Questions about a minibinder for ribosomal protein uS9c, one swap at a time

The target is the small ribosomal subunit protein uS9c from Trebouxiophyceae, possibly one domain of it: MSDNKKILAIGLGRRKSAVAKVQLTKGKGDFFINGKPDFEYMQENSSFLSKIKAPFDLLILKEKILEKNYNVFIHVTGGGLSGQAEAIRLATARAFCSLEPSSRPTLRSNNYLTRDARSKERRKYGLKKARKAPQFSKR
The starting minibinder, which is the first parent: MDEDEKFARALAKMMYEINPEVEAIANEVLEKFLKKRESGDGDDEDLFDDFKDDLAEVVLKKLRQ

In silico complex, binder last:
């Protein structure tokens, strides 16, 4: 369905091979993924459905400013359903953060805005710093 | 074309599908990201996170005009 409603916020996420775009519009709290209802796209897998709705449910509970007044339109490509669900969760959290910046502390404290958690530990030992050194000397 | 470039181009294309009028600005953000990666200016994951935020912000502002 082509929705001509005004886009209130956009969020983007990536997890492994999956990339996701989330668009928030006014609505009744429905989630649509690639033109399908979320339950159909996720094959009624409650774990994946819980993942994609977690930031939404958290904000409804804690902030009360994001009641079920928004529809969530999702485009996702790449990866498998688990990776896509995580990319959607990140994209959804970023979209709500854009819509209501006061929600950022709550979303961040629950790790819904987390960048790659391993980058701080692995990146500095990693090849990026060593790419200008002779590649044979250590490896 | 590496994997991060492929993902960045896919995200930019998703924005173009929202509204073709944002193509120029989405491409500008994409080109800036790719140039920063090529020059090695910082951590790739941080650059990609900045790219995602920049892309979403400038496209949304354009759509609100």
């Amino acid at each position: 369905m082509s929705d001509n409603k005004k886009i209130l916020a956009i969020g983007l996420g990536r997890r492994k091979s999956a990339v996701a775009k989330v668009q928030l519009t006014k609505g009744k709290g429905d989630f649509f993924i690639n033109g399908k209802p979320d339950f159909e796209y996720m094959q009624e897998n409650s774990s994946f459905l819980s993942k994609i709705k977690a930031p939404f449910d958290l904000l409804i509970l804690k902030e009360k400013i994001l009641e079920k007044n928004y529809n969530v339109f999702i485009h996702v490509t790449g990866g498998g359903l688990s990776g896509q669900a995580e990319a959607i969760r990140l994209a959804t959290a970023r979209a709500f953060c854009s819509l209501e910046p006061s929600s950022r502390p709550t979303l961040r404290s629950n790790n819904y805005l987390t960048r790659d958690a391993r980058s701080k530990e692995r990146r500095k030992y990693g090849l990026k710093k060593a790419r200008k050194a002779p590649q044979f000397s250590k490896r | 074309m590496d994997e991060d470039e492929k993902f960045a181009r896919a995200l930019a294309k998703m924005m173009y599908e929202i509204n073709p009028e944002v193509e120029a600005i989405a491409n500008e953000v994409l080109e800036k990201f790719l140039k920063k990666r090529e020059s090695g200016d910082g951590d790739d994951e941080d650059l990609f996170d900045d790219f995602k935020d920049d892309l979403a912000e400038v496209v949304l502002k354009k759509l609100r005009q």
Every structure and every verdict on binding here is a computed prediction of interface quality, and no experiment stands behind any of them.

What is the likely consequence for target engagement if the binder's I18, on helix 1, becomes H (I18H)?

Probably weaker engagement, by a plain margin, so the parent keeps I18. In the parent, I18 rests against the target's K21 and Q23. The mutant's interface isn't predicted with enough certainty to say what H18 touches. A likely reason is polarity: I offers a greasy surface to the carbon chains of K21 and Q23, and H is a more polar replacement.

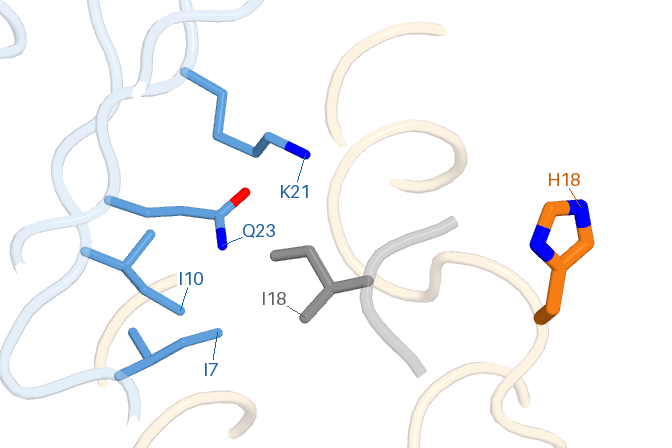
I18H laid onto the parent's pose, with the old side chain in gray, the new one in orange and the target's I7, I10, K21 and Q23 in blue. Only one of the repeated predictions is pictured each time, with dashes for its possible hydrogen bonds; a bond that most other predictions lack is treated as absent in the text.

If F48 on helix 3 were changed to N (F48N), would binding to the target suffer?

Yes, the mutant is predicted to bind worse than the parent, and F48 stays. F48 lies against the target's R14, where a flat aromatic ring can stack on the arginine's side chain. N is small and has no ring, which may be why the swap costs something. The model doesn't place N48 reliably, so its new contacts can't be read.

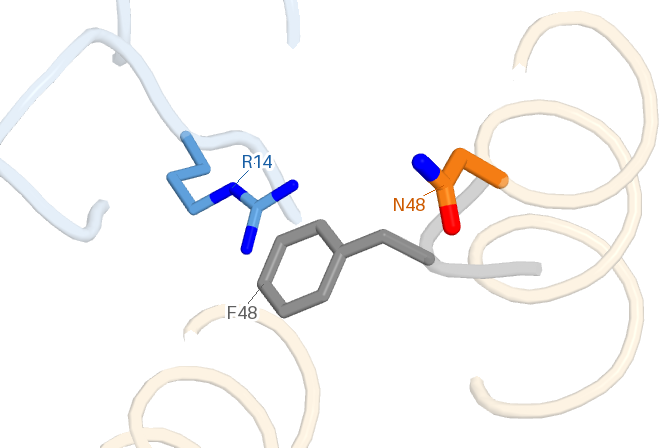
F48N beside the target's R14.

S39E on helix 2 together with E45A on helix 3: keep or toss, binding-wise?

Toss; predicted binding worsens, and neither swap is carried forward. S39 has no lasting contact with the target in the parent, while E45 forms a salt bridge with the target's R14. A45 has no charge to offer R14, so losing that pairing is a plausible cause. Still, the two swaps came together, and the mutant's pose is too uncertain to divide the blame.

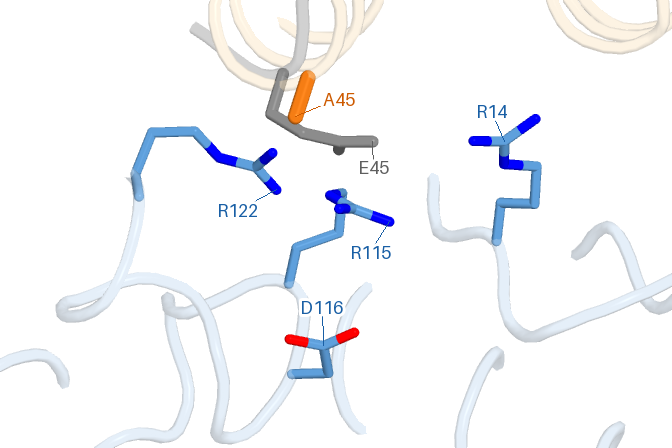
E45A, with the target's R14, R115, D116 and R122.

How does putting Y at two places, M14Y on helix 1 and D49Y on helix 3, change affinity for the target?

It probably lowers it, and the parent is unchanged. M14 lies along the target's K21, H75, V76 and T77, and its backbone hydrogen-bonds to K21. D49 only grazes the target's R94. Y is bulkier and more rigid than M, so it may not fit the same groove, but the pair can't be separated and the mutant's contacts aren't reliably modelled.

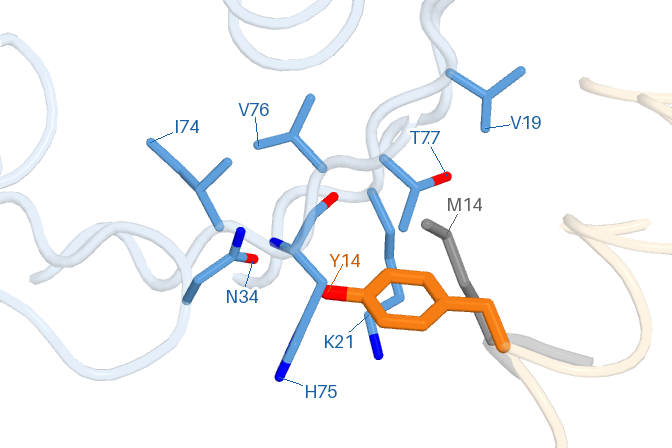
M14Y laid onto the parent's pose, near the target's V19, K21, N34, I74, H75, V76 and T77.

Does swapping F7, on helix 1, for Q (F7Q) damage binding to the target?

It doesn't; predicted binding improves by a large step, and F7Q becomes part of the new parent. F7 sat against the target's R14, K16, S17 and V19. Q7 hydrogen-bonds to R14 and, through its side chain, to the backbone of K16 and S17, while still touching V19. A polar side chain probably suits this polar, charged patch better than a greasy ring. The whole pose also shifts, and the binder's E17 gains a hydrogen bond to the target's H75, so the gain may not all come from Q7's own contacts.

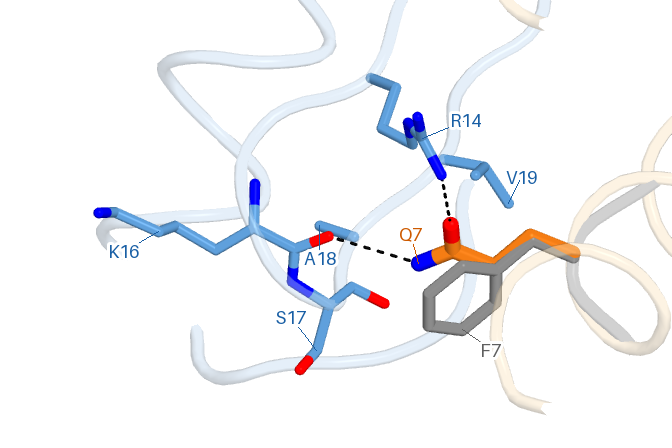
F7Q, with the old binder laid onto the new pose, near the target's R14, K16, S17, A18 and V19.

What should one predict for target engagement when D41, in a loop, becomes E (D41E)?

Probably no change in engagement, and the parent keeps D41. Neither D41 nor E41 has a steady contact with the target. The swap also keeps the negative charge and adds only a little length, so a flat result is what one would expect.

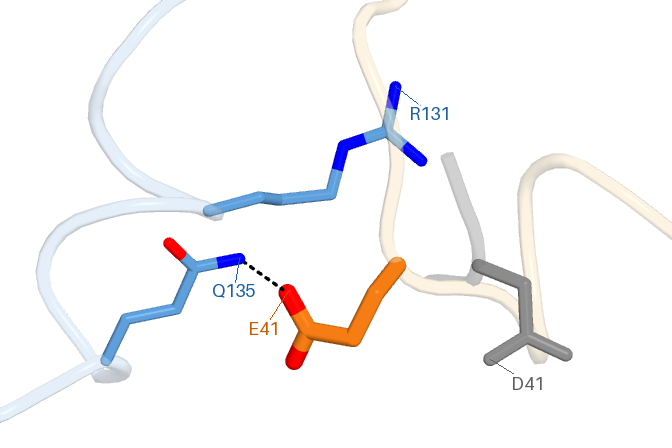
D41E, with the old binder laid onto the new pose, near the target's R131 and Q135.

If K52 on helix 3 were replaced by M (K52M), would binding suffer?

No, binding is predicted to improve plainly, and K52M joins F7Q in the new parent. K52 already lay against the target's L12 and G13, but in the starting design its positive charge also sat close to the target's R94. M52 keeps the contacts with L12 and G13 and adds one with R14. Removing a like charge while keeping a long, greasy side chain probably helps, though the pose shifts here too.

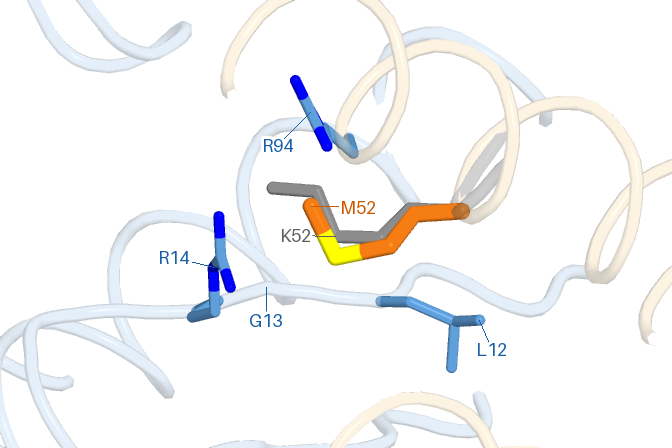
K52M, with the old binder laid onto the new pose, near the target's L12, G13, R14 and R94.

E45D, a shortening of an acid on helix 3: keep or toss?

Either; predicted binding is about the same, and the parent retains E45. In the current parent, E45 forms salt bridges with both R14 and R115 of the target. D45 keeps the one with R14 and only rests against R115. The likely reading is that the negative charge near R14 matters more than the exact length of the side chain that carries it.

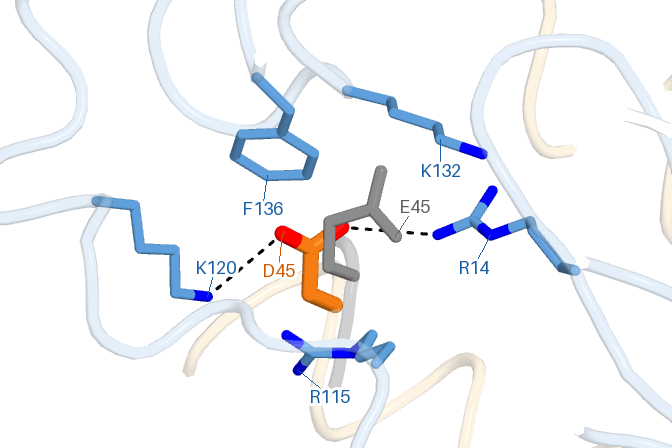
E45D, near the target's R14, R115, K120, K132 and F136.

How do two larger aromatic residues on helix 1, L11W and I18F, change affinity for the target?

They probably lower it, and by a lot, so both are left behind. W11 actually touches more of the target than L11 did: L11 met L12 and V19, and W11 adds G13 and A20. F18, however, loses I18's steady contact with K21 and Q23. Bulk may be the trouble, since extra contact at one position doesn't help if its neighbor is displaced. Which swap does the harm can't be told from the pair.

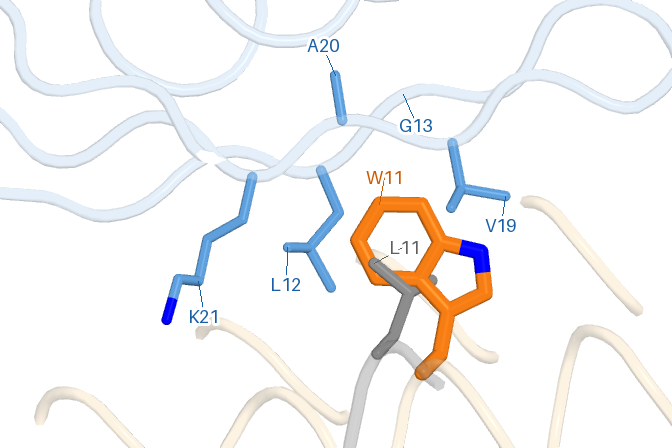
L11W, near the target's L12, G13, V19, A20 and K21.

Does D43L, a swap in the loop before helix 3, damage binding to the target?

It doesn't; predicted binding is stable, and the parent keeps D43. D43 makes a salt bridge with the target's R123, and L43 instead lies against the same arginine. The greasy contact may roughly make up for the lost charge pairing, since an arginine side chain has a carbon stretch as well as a charged end.

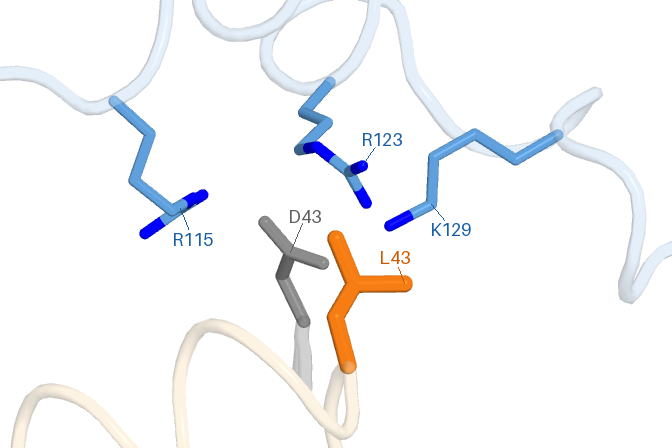
D43L, near the target's R115, R123 and K129.

What is the predicted consequence of combining M14H on helix 1 with L60I on helix 3?

Probably weaker engagement, so the parent holds. H14 hydrogen-bonds to K21 and still touches K21 and H75, but it gives up M14's contacts with V76 and T77. I60 keeps L60's neighbors I7, A9 and I10 and adds L8. Elsewhere, Q7 loses its contact with R14 and its hydrogen bond to the backbone of K16. The shrunken contact at 14 is the likelier culprit, but the pair leaves that unproven.

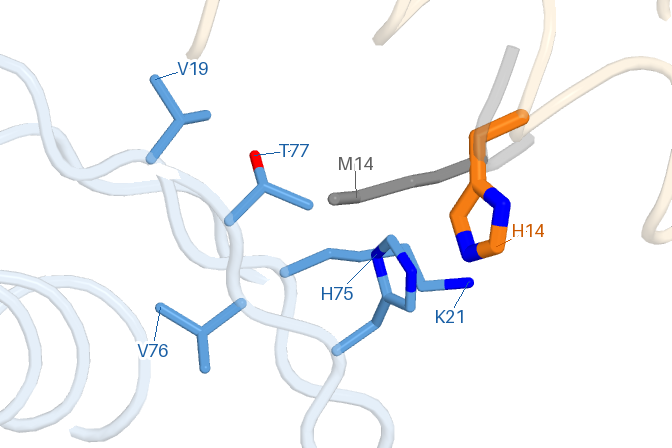
M14H, near the target's V19, K21, H75, V76 and T77.

If D49 on helix 3 were made neutral by changing it to N (D49N), would binding suffer?

No, it is predicted to hold steady, and D49 stays in the parent. This is a little surprising, because D49 now forms salt bridges with the target's R94 and R115, and N49 merely brushes both. Q7 also loses its contact with R14. Perhaps other acids nearby cover for the missing charge: D53 pairs with R94 in this parent, and E45 with R115.

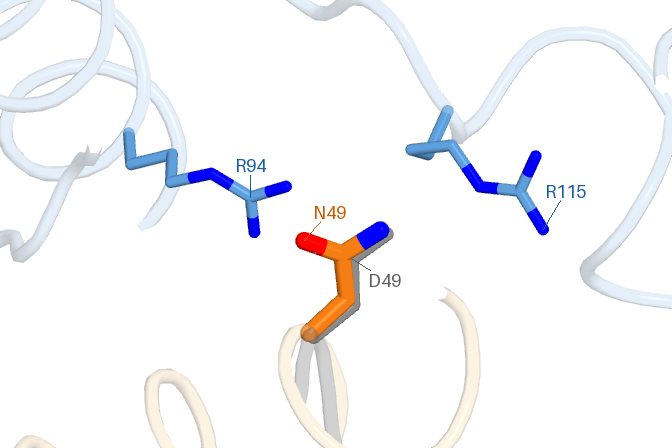
D49N, with the old binder laid onto the new pose, near the target's R94 and R115.

A56Y, which puts a large ring in place of a small residue on helix 3: keep or toss?

Toss; predicted binding worsens by a wide margin, and A56 remains. A56 nestles against the target's I10 and L12. Y56 keeps I10, loses L12 and gains a hydrogen bond to S98. The pose moves, and several contacts go with it: Q7 with R14, L11 with L12, and the backbone hydrogen bond from M14 to K21. Size is the probable reason, as a large side chain seems to push the helix away where a small one let it sit close.

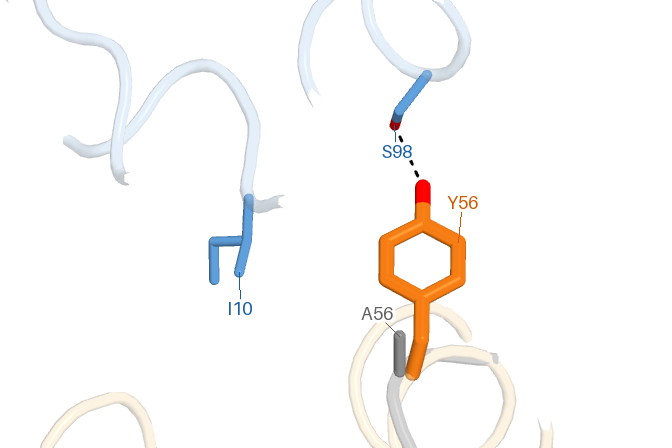
A56Y, with the old binder laid onto the new pose, near the target's I10 and S98.

How does V59L, a slightly longer greasy residue on helix 3, change affinity?

It probably lowers it, again by a wide margin, and V59 stays. V59 hardly meets the target's I10, whereas L59 lies fully against it, and the binder's L63 picks up a contact with I7. Against that, L60 loses I10, M52 loses R14, and Q7 loses its hydrogen bond to the backbone of S17. The extra size may disturb better-placed neighbors, though these modest changes don't fully explain so large a drop.

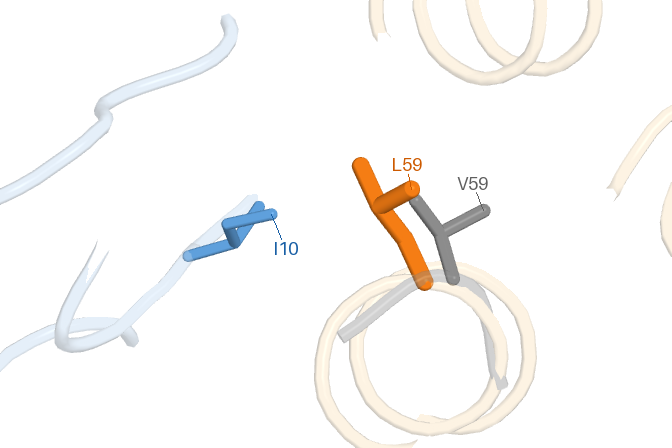
V59L beside the target's I10.

Does D4Q, near the start of helix 1, damage binding to the target?

It doesn't; binding is predicted to be stable, and the parent keeps D4. D4 makes a salt bridge with the target's R14, while Q4 only skims it, and Q7 loses its own hydrogen bond to R14. E45 also pairs with R14 in the parent, so one acid there may be enough.

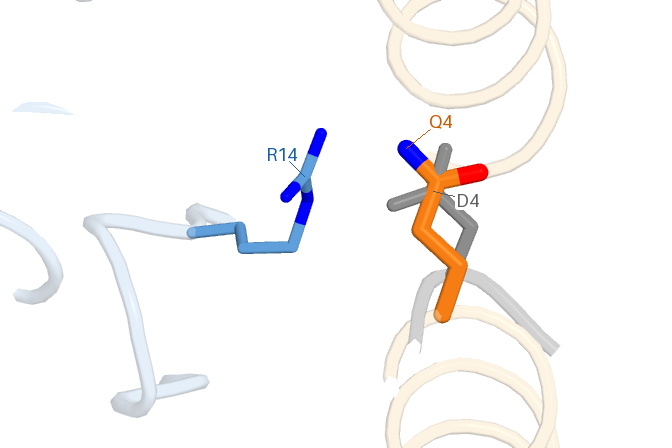
D4Q beside the target's R14.

What would I18L, a swap between two greasy residues of equal size on helix 1, do to target engagement?

Probably nothing much, and I18 is retained. L18 still touches Q23 but trades K21 for I7, and L60 gains L8. Two hydrogen bonds disappear, one from Q7 to the backbone of S17 and one from M14's backbone to K21. Since greasy character and size are both preserved, a level result is reasonable, and it contrasts with the predicted loss when H took this position.

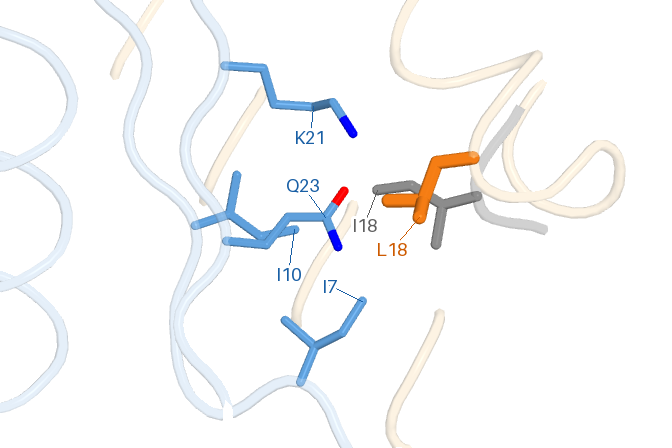
I18L, near the target's I7, I10, K21 and Q23.

If F48E and M52W were made together on helix 3, would binding suffer?

Yes, the prediction is a large loss, and both F48 and M52 stay. In the parent, F48 lies against R14, and M52 against L12, G13 and R14. The mutant's own contacts can't be read with any assurance. An acid near R14 isn't a charge clash, so the loss of F48's ring and the bulk of W52 are the more natural suspects, but nothing here separates them.

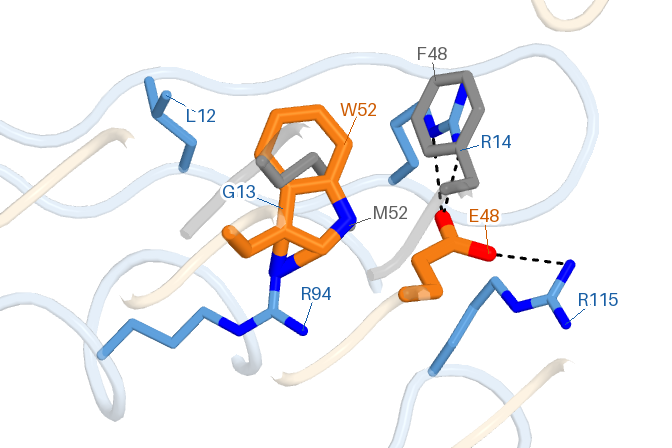
F48E and M52W, near the target's L12, G13, R14, R94 and R115.

M14P with M15F, side by side on helix 1: keep or toss?

Toss; predicted binding is far worse, and the parent stands. P14 scarcely meets K21, and M14's backbone hydrogen bond and its contacts with H75, V76 and T77 are gone. F15 leaves I10 and L12 for K21 and Q23. L11 also loses L12, and I18 loses Q23, while V59 gains I10. Proline tends to disrupt a helix, which could account for much of this, though M15F may contribute.

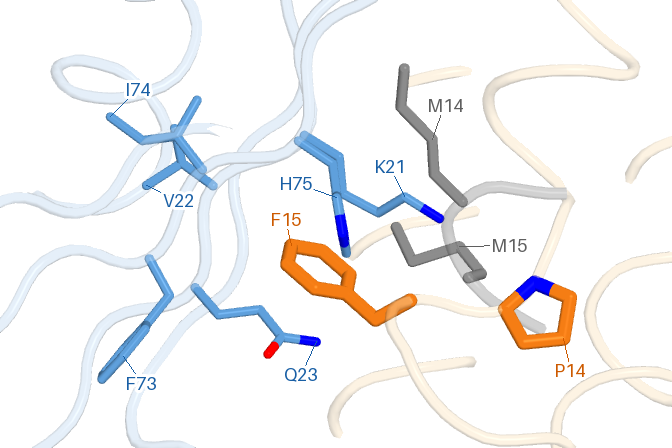
M14P and M15F, with the old binder laid onto the new pose, near the target's K21, V22, Q23, F73, I74 and H75.

How does the pair K36R on helix 2 and D53F on helix 3 change affinity for the target?

It probably raises it, by a plain margin, and both swaps enter the parent alongside F7Q and K52M. Position 36 has no steady target contact before or after. D53 made a salt bridge with R94, and F53 instead lies against R94 and R139. An aromatic ring can stack on arginine side chains, so F53 is the likelier source of the gain, but the pair wasn't split. Q7 loses its contact with R14 along the way.

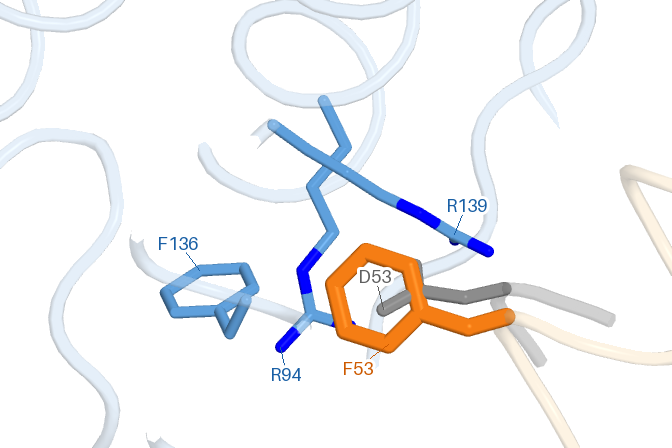
D53F, near the target's R94, F136 and R139.

Where does that leave the design? The last parent is the best of all, predicted to be far better than the start, and it carries F7Q, K36R, K52M and D53F: MDEDEKQARALAKMMYEINPEVEAIANEVLEKFLKRRESGDGDDEDLFDDFMFDLAEVVLKKLRQ

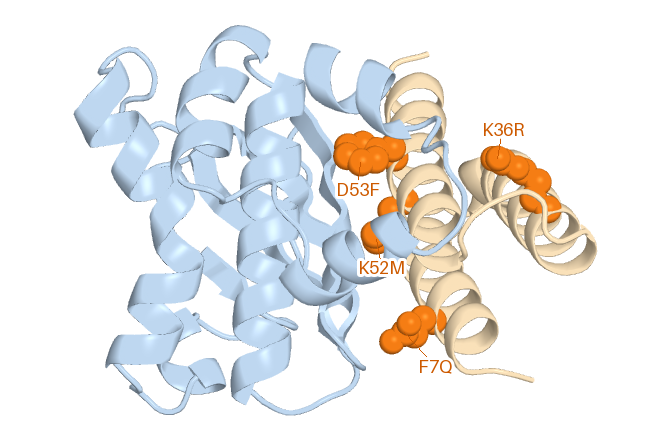
The whole final complex, with the target in pale blue, the binder in pale orange and the side chains that differ from the start as orange spheres.

What, then, does this target want from a binder? The predictions favor two helices that divide the work. On helix 1, L11, M14, M15 and I18 supply greasy contacts along L12, V19, K21, Q23 and H75 to T77. Position 18 accepts I or L, but H is predicted to cost binding. Every mutant that changed M14 did worse, though always with a second swap alongside. At position 7 a polar side chain that can hydrogen-bond, such as Q, is favored over F beside R14, K16 and S17.

On helix 3, L55, A56 and L60 cover I7, A9, I10 and L12. A56 should stay small, and V59 is best left alone, since even one step up in size is predicted to hurt badly. Position 52 favors a long, uncharged, greasy residue over K. F48 beside R14 looks worth keeping: N is predicted to be worse, and E also failed, though together with M52W. F53 against R94 and R139 looks promising, with the caution that it arrived alongside K36R.

The target's many arginines also favor acids nearby, such as D4, E45, D46 and D49, but no single one seems sacred. D4Q, D49N and D43L were each predicted to be neutral, and E45 tolerates D, while its removal was tested only in a losing pair. Those neutral results came one at a time and before D53 was replaced, so they don't show that several acids can go at once. What the predictions advise against is extra bulk where the helices sit close, proline within helix 1, and positive charge facing R94.